# Mutating a minibinder against protein-glutamate methylesterase

The target is a protein-glutamate methylesterase from the FCB group of bacteria.

Target sequence: MVPHPQLPAVPTPVASPPPPRRPAPSSKADIVAIDSSTGGPNALSNLFSRLPPNLPVPIVIVQDMPAVFTKHLVEQLTSESKLTVHEASDGERLGSGSAWIAHGDYHMTLSHLLAAVHVELNQGPPENSCRPSVDVLFHSVNEIYRNLVLAVMLTGVGEDGLAGAKALHASASAILAQDEASSVVWGMAGAVSRAGIVSAQMPPSTWQRRSCASRGPDGREHPEGRFRLCPPPGQGSGRGGYR

Starting binder sequence: MSERFRYFKSNDAQIAMFIMTLKELNIPPTEEDIEEIKRIFEEDPEDPEERLERLLERLIRRQRQ

Backbone model:
Amino acid sequence: MVPHPQLPAVPTPVASPPPPRRPAPSSKADIVAIDSSTGGPNALSNLFSRLPPNLPVPIVIVQDMPAVFTKHLVEQLTSESKLTVHEASDGERLGSGSAWIAHGDYHMTLSHLLAAVHVELNQGPPENSCRPSVDVLFHSVNEIYRNLVLAVMLTGVGEDGLAGAKALHASASAILAQDEASSVVWGMAGAVSRAGIVSAQMPPSTWQRRSCASRGPDGREHPEGRFRLCPPPGQGSGRGGYR
Amino acid sequence: MSERFRYFKSNDAQIAMFIMTLKELNIPPTEEDIEEIKRIFEEDPEDPEERLERLLERLIRRQRQ
């Protein structure tokens, strides 16, 4: 008997993680909220270029960088993805299939009026020495969406976003963090990871929206797909996996 | 508030951040561009934004050619 070749034992990340057929209700999201700063433009490019068209939820973003760059970043991300990326305007209505980047030097919050969610911009004091501040956005998103947020913590300096991420975690929303190896600076993503509140830690290139069958709050499946980011296979093999 | 300047970066740090952001957006500056950026921050430290915006538009246009 000759030895037969052995396939690699280590699985690679794939686009089709195996979510359970009945995922916990808190694994759904109606909004994605993203934190980034140093290294963020490249991380956002990697994420957005891989998102599918017709994303069923809005994305809201704080990218900390000099304000003069925001227009160019939104144009670049739009050209690289199947989504339209906007520089947020005060009063703008959120919708699925698009993303909004906070205008430099403005805080971005959300308000819920007449069954729609709108952007509000203000120039209140810096929070955590930042304007826009991730904490300001995350607290506002938490007030409206509670357990239906997917927070994504990308590469960046400092810890702006940690308090907001803790509040989202306490509301049973999911937190994803960019891994250290792919981060230019593992500051913000590192802080949430060390706090023990992340659901998964992975490179931005592996965060893909899945066309998974999902259940709404009424328990019915929605094949058109409520948005849900699924982690790649092979991670988090279950601290509570005794069953 | 005016006290936020006390925790903002020095001119050197702001210059470095601007240059790093250019590189992150794949708009690499030349040595001449870097010197112009330094001059803008030195000459208009309180309000460099309009000159930086014009510089950025020029660099983007040059790269697309």

All structures and outcomes here are computed predictions, unverified by experiment.

## Round 1: arginine in place of Met17

Does arginine in place of the binder's Met17 hurt predicted binding? No, it helps.

Methionine, in the binder's second helix, rests against the target's Pro66. Arginine keeps that contact, reaches target Met65 and forms a salt bridge with target Asp64, while the binder's pose shifts. Its long stem and positive tip probably suit a loop with nonpolar side chains beside an acid. This variant becomes the parent, the design on which further mutations are made.

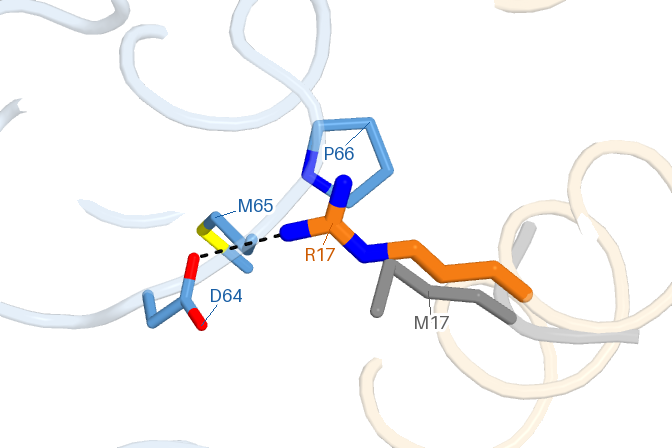
Arginine in place of binder Met17, with the old side chain gray, the new one orange and the target's Asp64, Met65 and Pro66 blue. In every panel, a dashed line is a polar contact in that particular model; the text counts only contacts that most of the models share.

## Round 2: isoleucine in place of Leu56

Does isoleucine in place of the binder's Leu56 leave predicted binding unchanged? No, it goes down.

From the fourth helix, both side chains touch the target's Val68 and Phe69, so the contacts alone do not explain the loss. Isoleucine branches closer to the backbone, which may fit this spot or the helix less well. Leu56 stays.

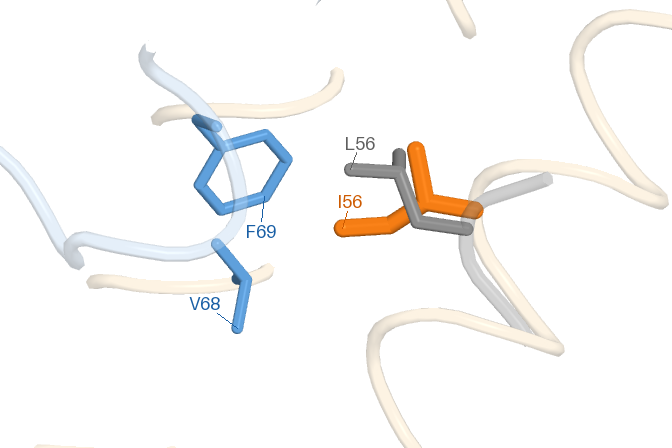
Isoleucine in place of binder Leu56, with target Val68 and Phe69.

## Round 3: asparagine in place of Arg4

Is asparagine in place of the binder's Arg4 expected to strengthen, weaken or preserve binding? It preserves it, by this estimate.

The pose shifts, but neither residue at this first-helix position holds a lasting contact with the target. The parent is kept.

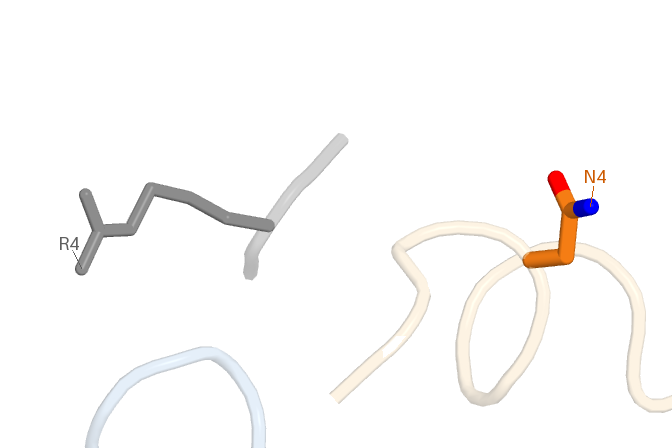
Asparagine in place of binder Arg4, with the old binder overlaid on the new pose and no target residue near enough to draw.

## Round 4: glutamine in place of Met20

For predicted binding, is glutamine in place of the binder's Met20 an improvement or a regression? Neither; it performs on par with the parent.

Both side chains only graze the target's Thr38 from the second helix, so polarity seems to matter little here. Met20 stays.

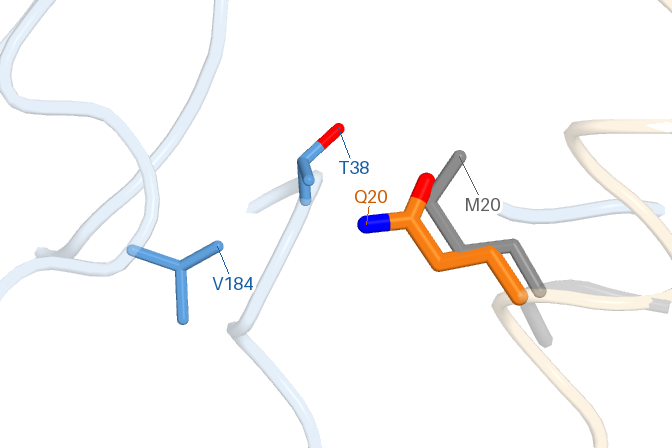
Glutamine in place of binder Met20, with target Thr38 and Val184.

## Round 5: aspartate in place of Glu49

Does aspartate in place of the binder's Glu49 hurt modelled binding? No, it is essentially unchanged.

Glutamate in the fourth helix brushes the target's Val68, and aspartate sits against it more fully. An acid probably gains little from a closer nonpolar neighbor. Glu49 stays.

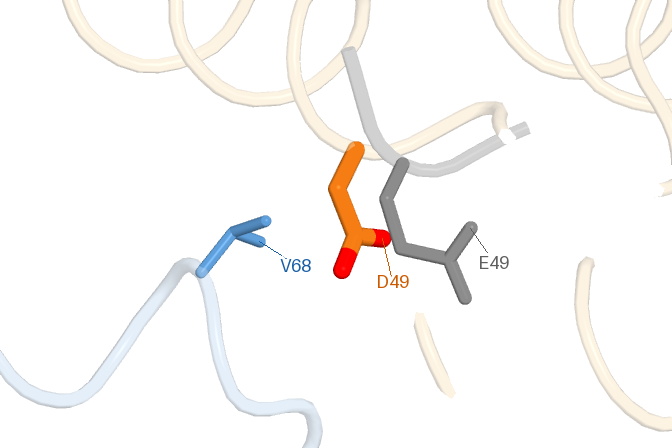
Aspartate in place of binder Glu49, with target Val68.

## Round 6: aspartate in place of Glu24, phenylalanine in place of Leu25

Do aspartate in place of the binder's Glu24 and phenylalanine in place of its Leu25 leave predicted binding unchanged? No, it goes up.

Both lie in the second helix. Like glutamate, Asp24 hydrogen-bonds to the backbone of target Gly39 and touches target Pro41. Leucine meets the target's Pro41, Phe69 and His72; phenylalanine gives up His72 but adds Met65 and Leu73. Elsewhere, binder Phe18 gains target Pro66, and binder Ile27 loses target His72.

The larger ring plausibly fills this hydrophobic patch better, but neither mutation is tested alone, so neither can take the credit. Both enter the parent.

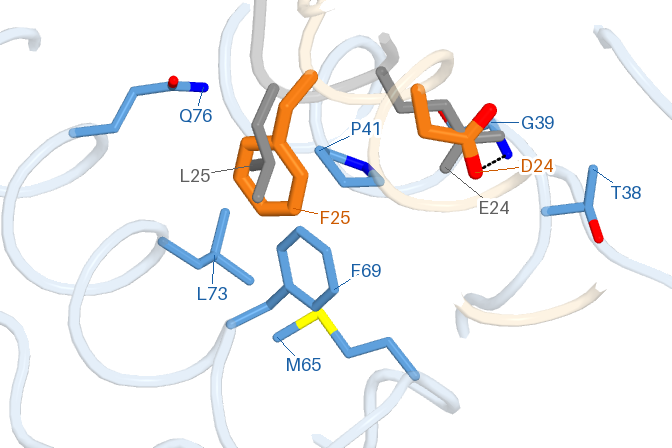
Aspartate in place of binder Glu24 and phenylalanine in place of Leu25, with target Thr38, Gly39, Pro41, Met65, Phe69, Leu73 and Gln76.

## Round 7: glycine in place of Glu3

By the best estimate, does glycine in place of the binder's Glu3 strengthen, weaken or preserve binding? It is predicted to preserve it.

Neither residue engages the target steadily, and the start of the first helix apparently tolerates glycine's flexibility. The parent is kept.

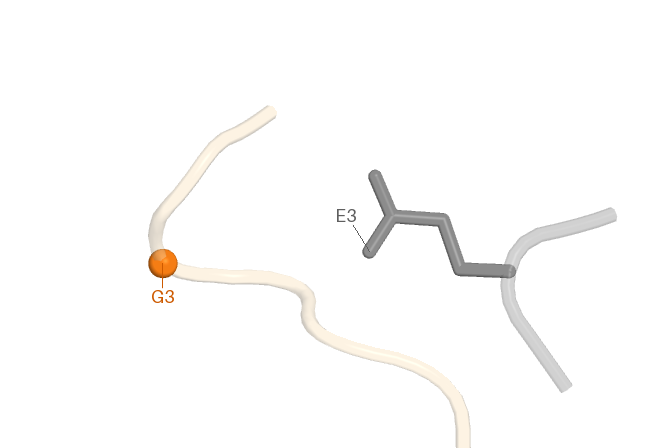
Glycine in place of binder Glu3, with the old binder overlaid on the new pose and no target residue near enough to draw.

## Round 8: glycine in place of Glu3, asparagine in place of Arg4

Is the binder with glycine in place of Glu3 and asparagine in place of Arg4 a predicted improvement or regression? Neither; it matches the parent.

Position 3 again has no stable partner. In this parent Arg4 lies against the target's Asp105, a contact asparagine drops, and binder Phe18 also leaves target Pro66. Both contacts appear dispensable. Neither mutation is kept.

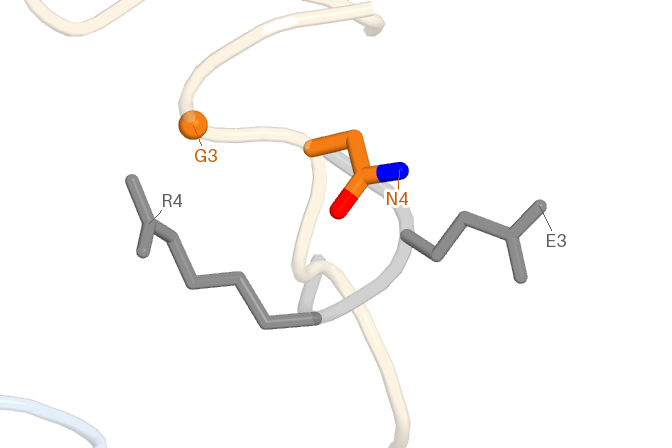
Glycine in place of binder Glu3 and asparagine in place of Arg4, with the old binder overlaid on the new pose and no target residue near enough to draw.

## Round 9: alanine in place of Gln63

Does alanine in place of the binder's Gln63 hurt computed binding? No, it stays about the same.

Near the end of the fourth helix, neither side chain has a persistent target contact to gain or lose. Gln63 stays.

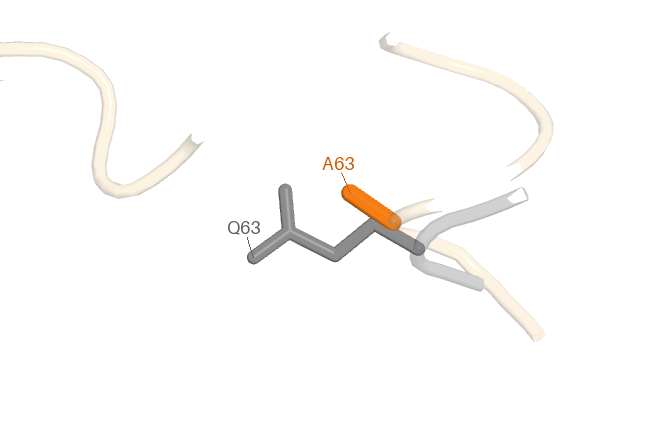
Alanine in place of binder Gln63, with no target residue near enough to draw.

## Round 10: lysine in place of Arg4

Does lysine in place of the binder's Arg4 leave predicted binding unchanged? Yes, essentially unchanged.

Lysine keeps the positive charge but loses arginine's contact with the target's Asp105, another sign that this contact contributes little. Arg4 stays.

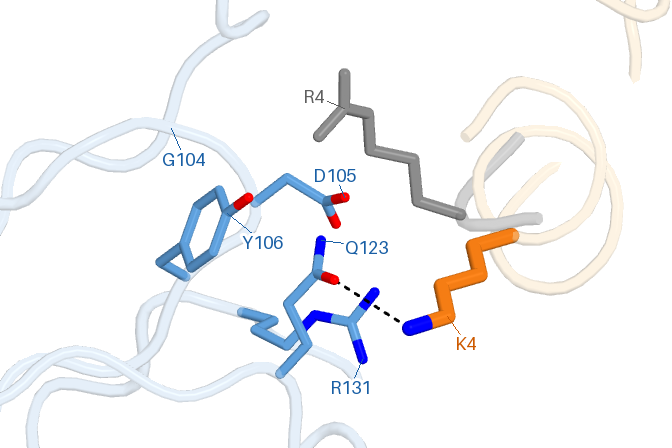
Lysine in place of binder Arg4, with target Gly104, Asp105, Tyr106, Gln123 and Arg131.

## Round 11: threonine in place of Leu56

Is threonine in place of the binder's Leu56 expected to strengthen, weaken or preserve binding? It weakens it, by this estimate.

Leucine covers the target's Val68 and Phe69, while the smaller, more polar threonine reaches only Phe69. Like isoleucine, threonine branches at its first side-chain carbon, so both results suggest that leucine's shape matters as well as its hydrophobicity. Leu56 stays.

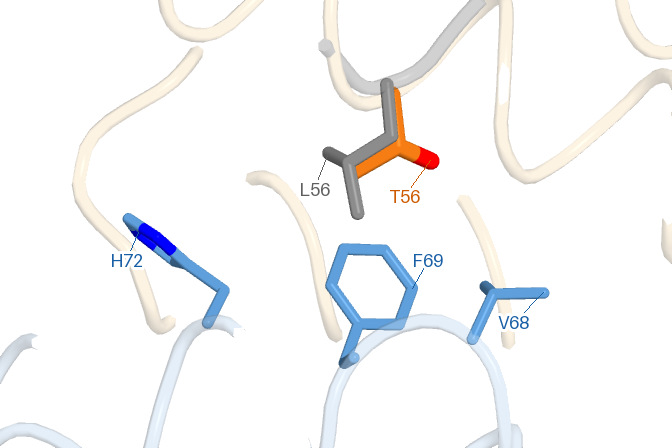
Threonine in place of binder Leu56, with target Val68, Phe69 and His72.

## Round 12: lysine in place of Arg4, tyrosine in place of Phe25

For predicted binding, is the binder with lysine in place of Arg4 and tyrosine in place of Phe25 an improvement or a regression? A large regression.

Lysine again loses the target's Asp105, but it is neutral alone, which points to tyrosine. Tyr25 still touches the target's Pro41, Met65 and Phe69, but trades phenylalanine's packing against Leu73 for a hydrogen bond to that residue's backbone. Binder Asp24 also settles against target Gly39.

The likely problem is a hydroxyl forced into a snug nonpolar site, where the hydrogen bond does not repay the crowding or the loss of surrounding water. The parent is kept.

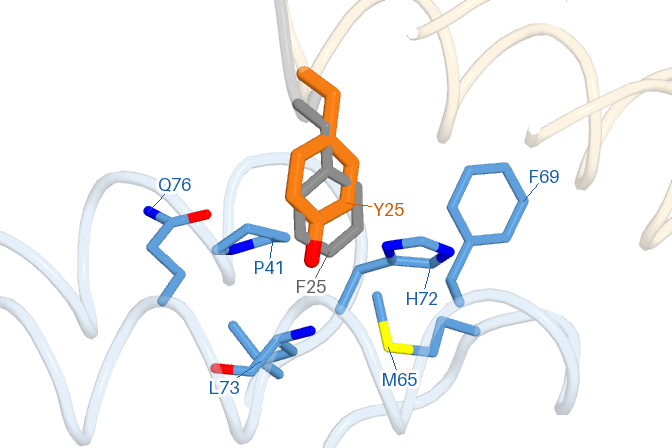
Tyrosine in place of binder Phe25, with target Pro41, Met65, Phe69, His72, Leu73 and Gln76.

## Round 13: glutamine in place of Met20, leucine in place of Ile27

Do glutamine in place of the binder's Met20 and leucine in place of its Ile27 hurt predicted binding? No, it is essentially unchanged.

Neither original residue steadily touches the target in this parent. Gln20 now meets target Thr38, Leu27 skims target His72 from a binder loop, and binder Phe8 picks up target Ser129. These additions may be too peripheral to matter. Neither mutation is kept.

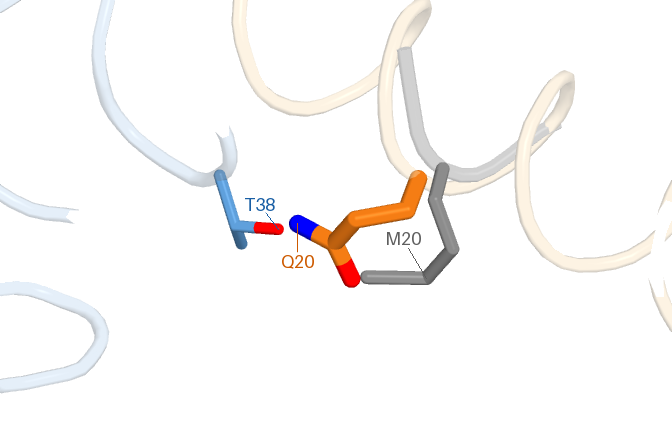
Glutamine in place of binder Met20, with target Thr38.

## Round 14: methionine in place of Glu53

Does methionine in place of the binder's Glu53 leave modelled binding unchanged? Yes, about unchanged.

Glutamate in the fourth helix only just reaches the target's Val68, whereas methionine lies against it. The nonpolar pairing looks suitable, but as at position 49, more contact with this valine brings no clear gain. Glu53 stays.

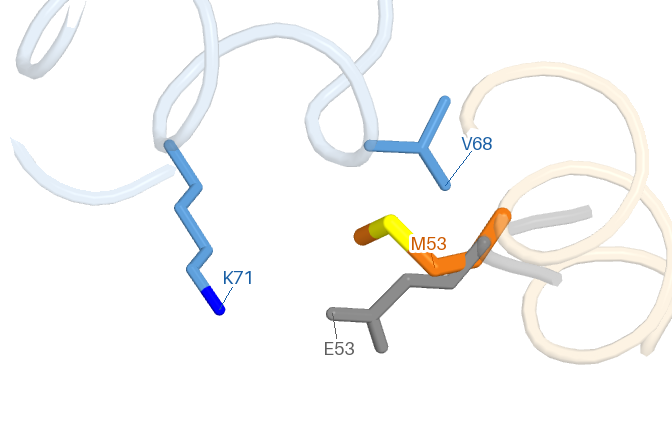
Methionine in place of binder Glu53, with target Val68 and Lys71.

## Round 15: asparagine in place of Arg4, threonine in place of Ile15

Should asparagine in place of the binder's Arg4, with threonine in place of its Ile15, strengthen, weaken or preserve binding? The prediction is that they preserve it.

Arginine's contact with the target's Asp105 gives way to faint contacts with Asp105 and Arg131. Position 15, in the second helix, has no lasting target partner in either form. The parent is kept.

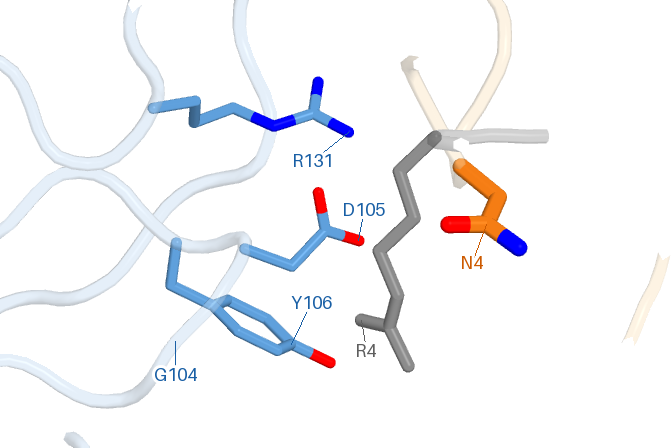
Asparagine in place of binder Arg4, with target Gly104, Asp105, Tyr106 and Arg131.

## The final design

The best design is the parent from round 6, with arginine in place of Met17, aspartate in place of Glu24 and phenylalanine in place of Leu25. It is predicted to bind far better than the starting binder, and its interface is modelled with confidence.

Final binder sequence: MSERFRYFKSNDAQIARFIMTLKDFNIPPTEEDIEEIKRIFEEDPEDPEERLERLLERLIRRQRQ

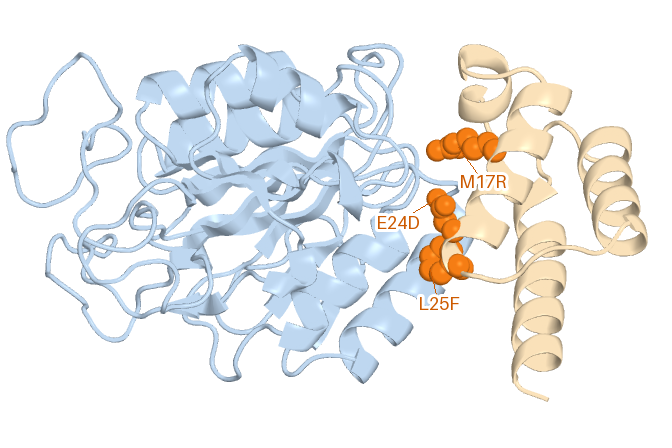
The whole final complex, with the target pale blue, the binder pale orange and the side chains that differ from the start as orange spheres.

## What this target wants from a binder

The predictions favor a hydrophobic interface around the target's Phe69, which is met by the binder's Phe18, Thr21, Leu22, Phe25 and Leu56. At binder position 25 they favor phenylalanine, which also reaches target Pro41, Met65 and Leu73, and at position 56 leucine, spanning target Val68 and Phe69. Binder positions 18, 21 and 22 are not varied, nor are Phe8, against target Pro126 and Arg131, and Ile60, against target His72, so their preferences remain open.

Beside this core, the predictions favor arginine at binder position 17, which pairs with target Asp64 and, in the final model, hydrogen-bonds to the backbone of target Met65. Either acid at binder position 24 can hydrogen-bond to the backbone of target Gly39, with aspartate favored in combination with Phe25.

The mutations tried at binder positions 3, 4, 15, 20, 27, 49, 53 and 63 make little predicted difference, even when they add contacts. The predictions argue against isoleucine or threonine at position 56 and, most strongly, against tyrosine's hydroxyl at position 25.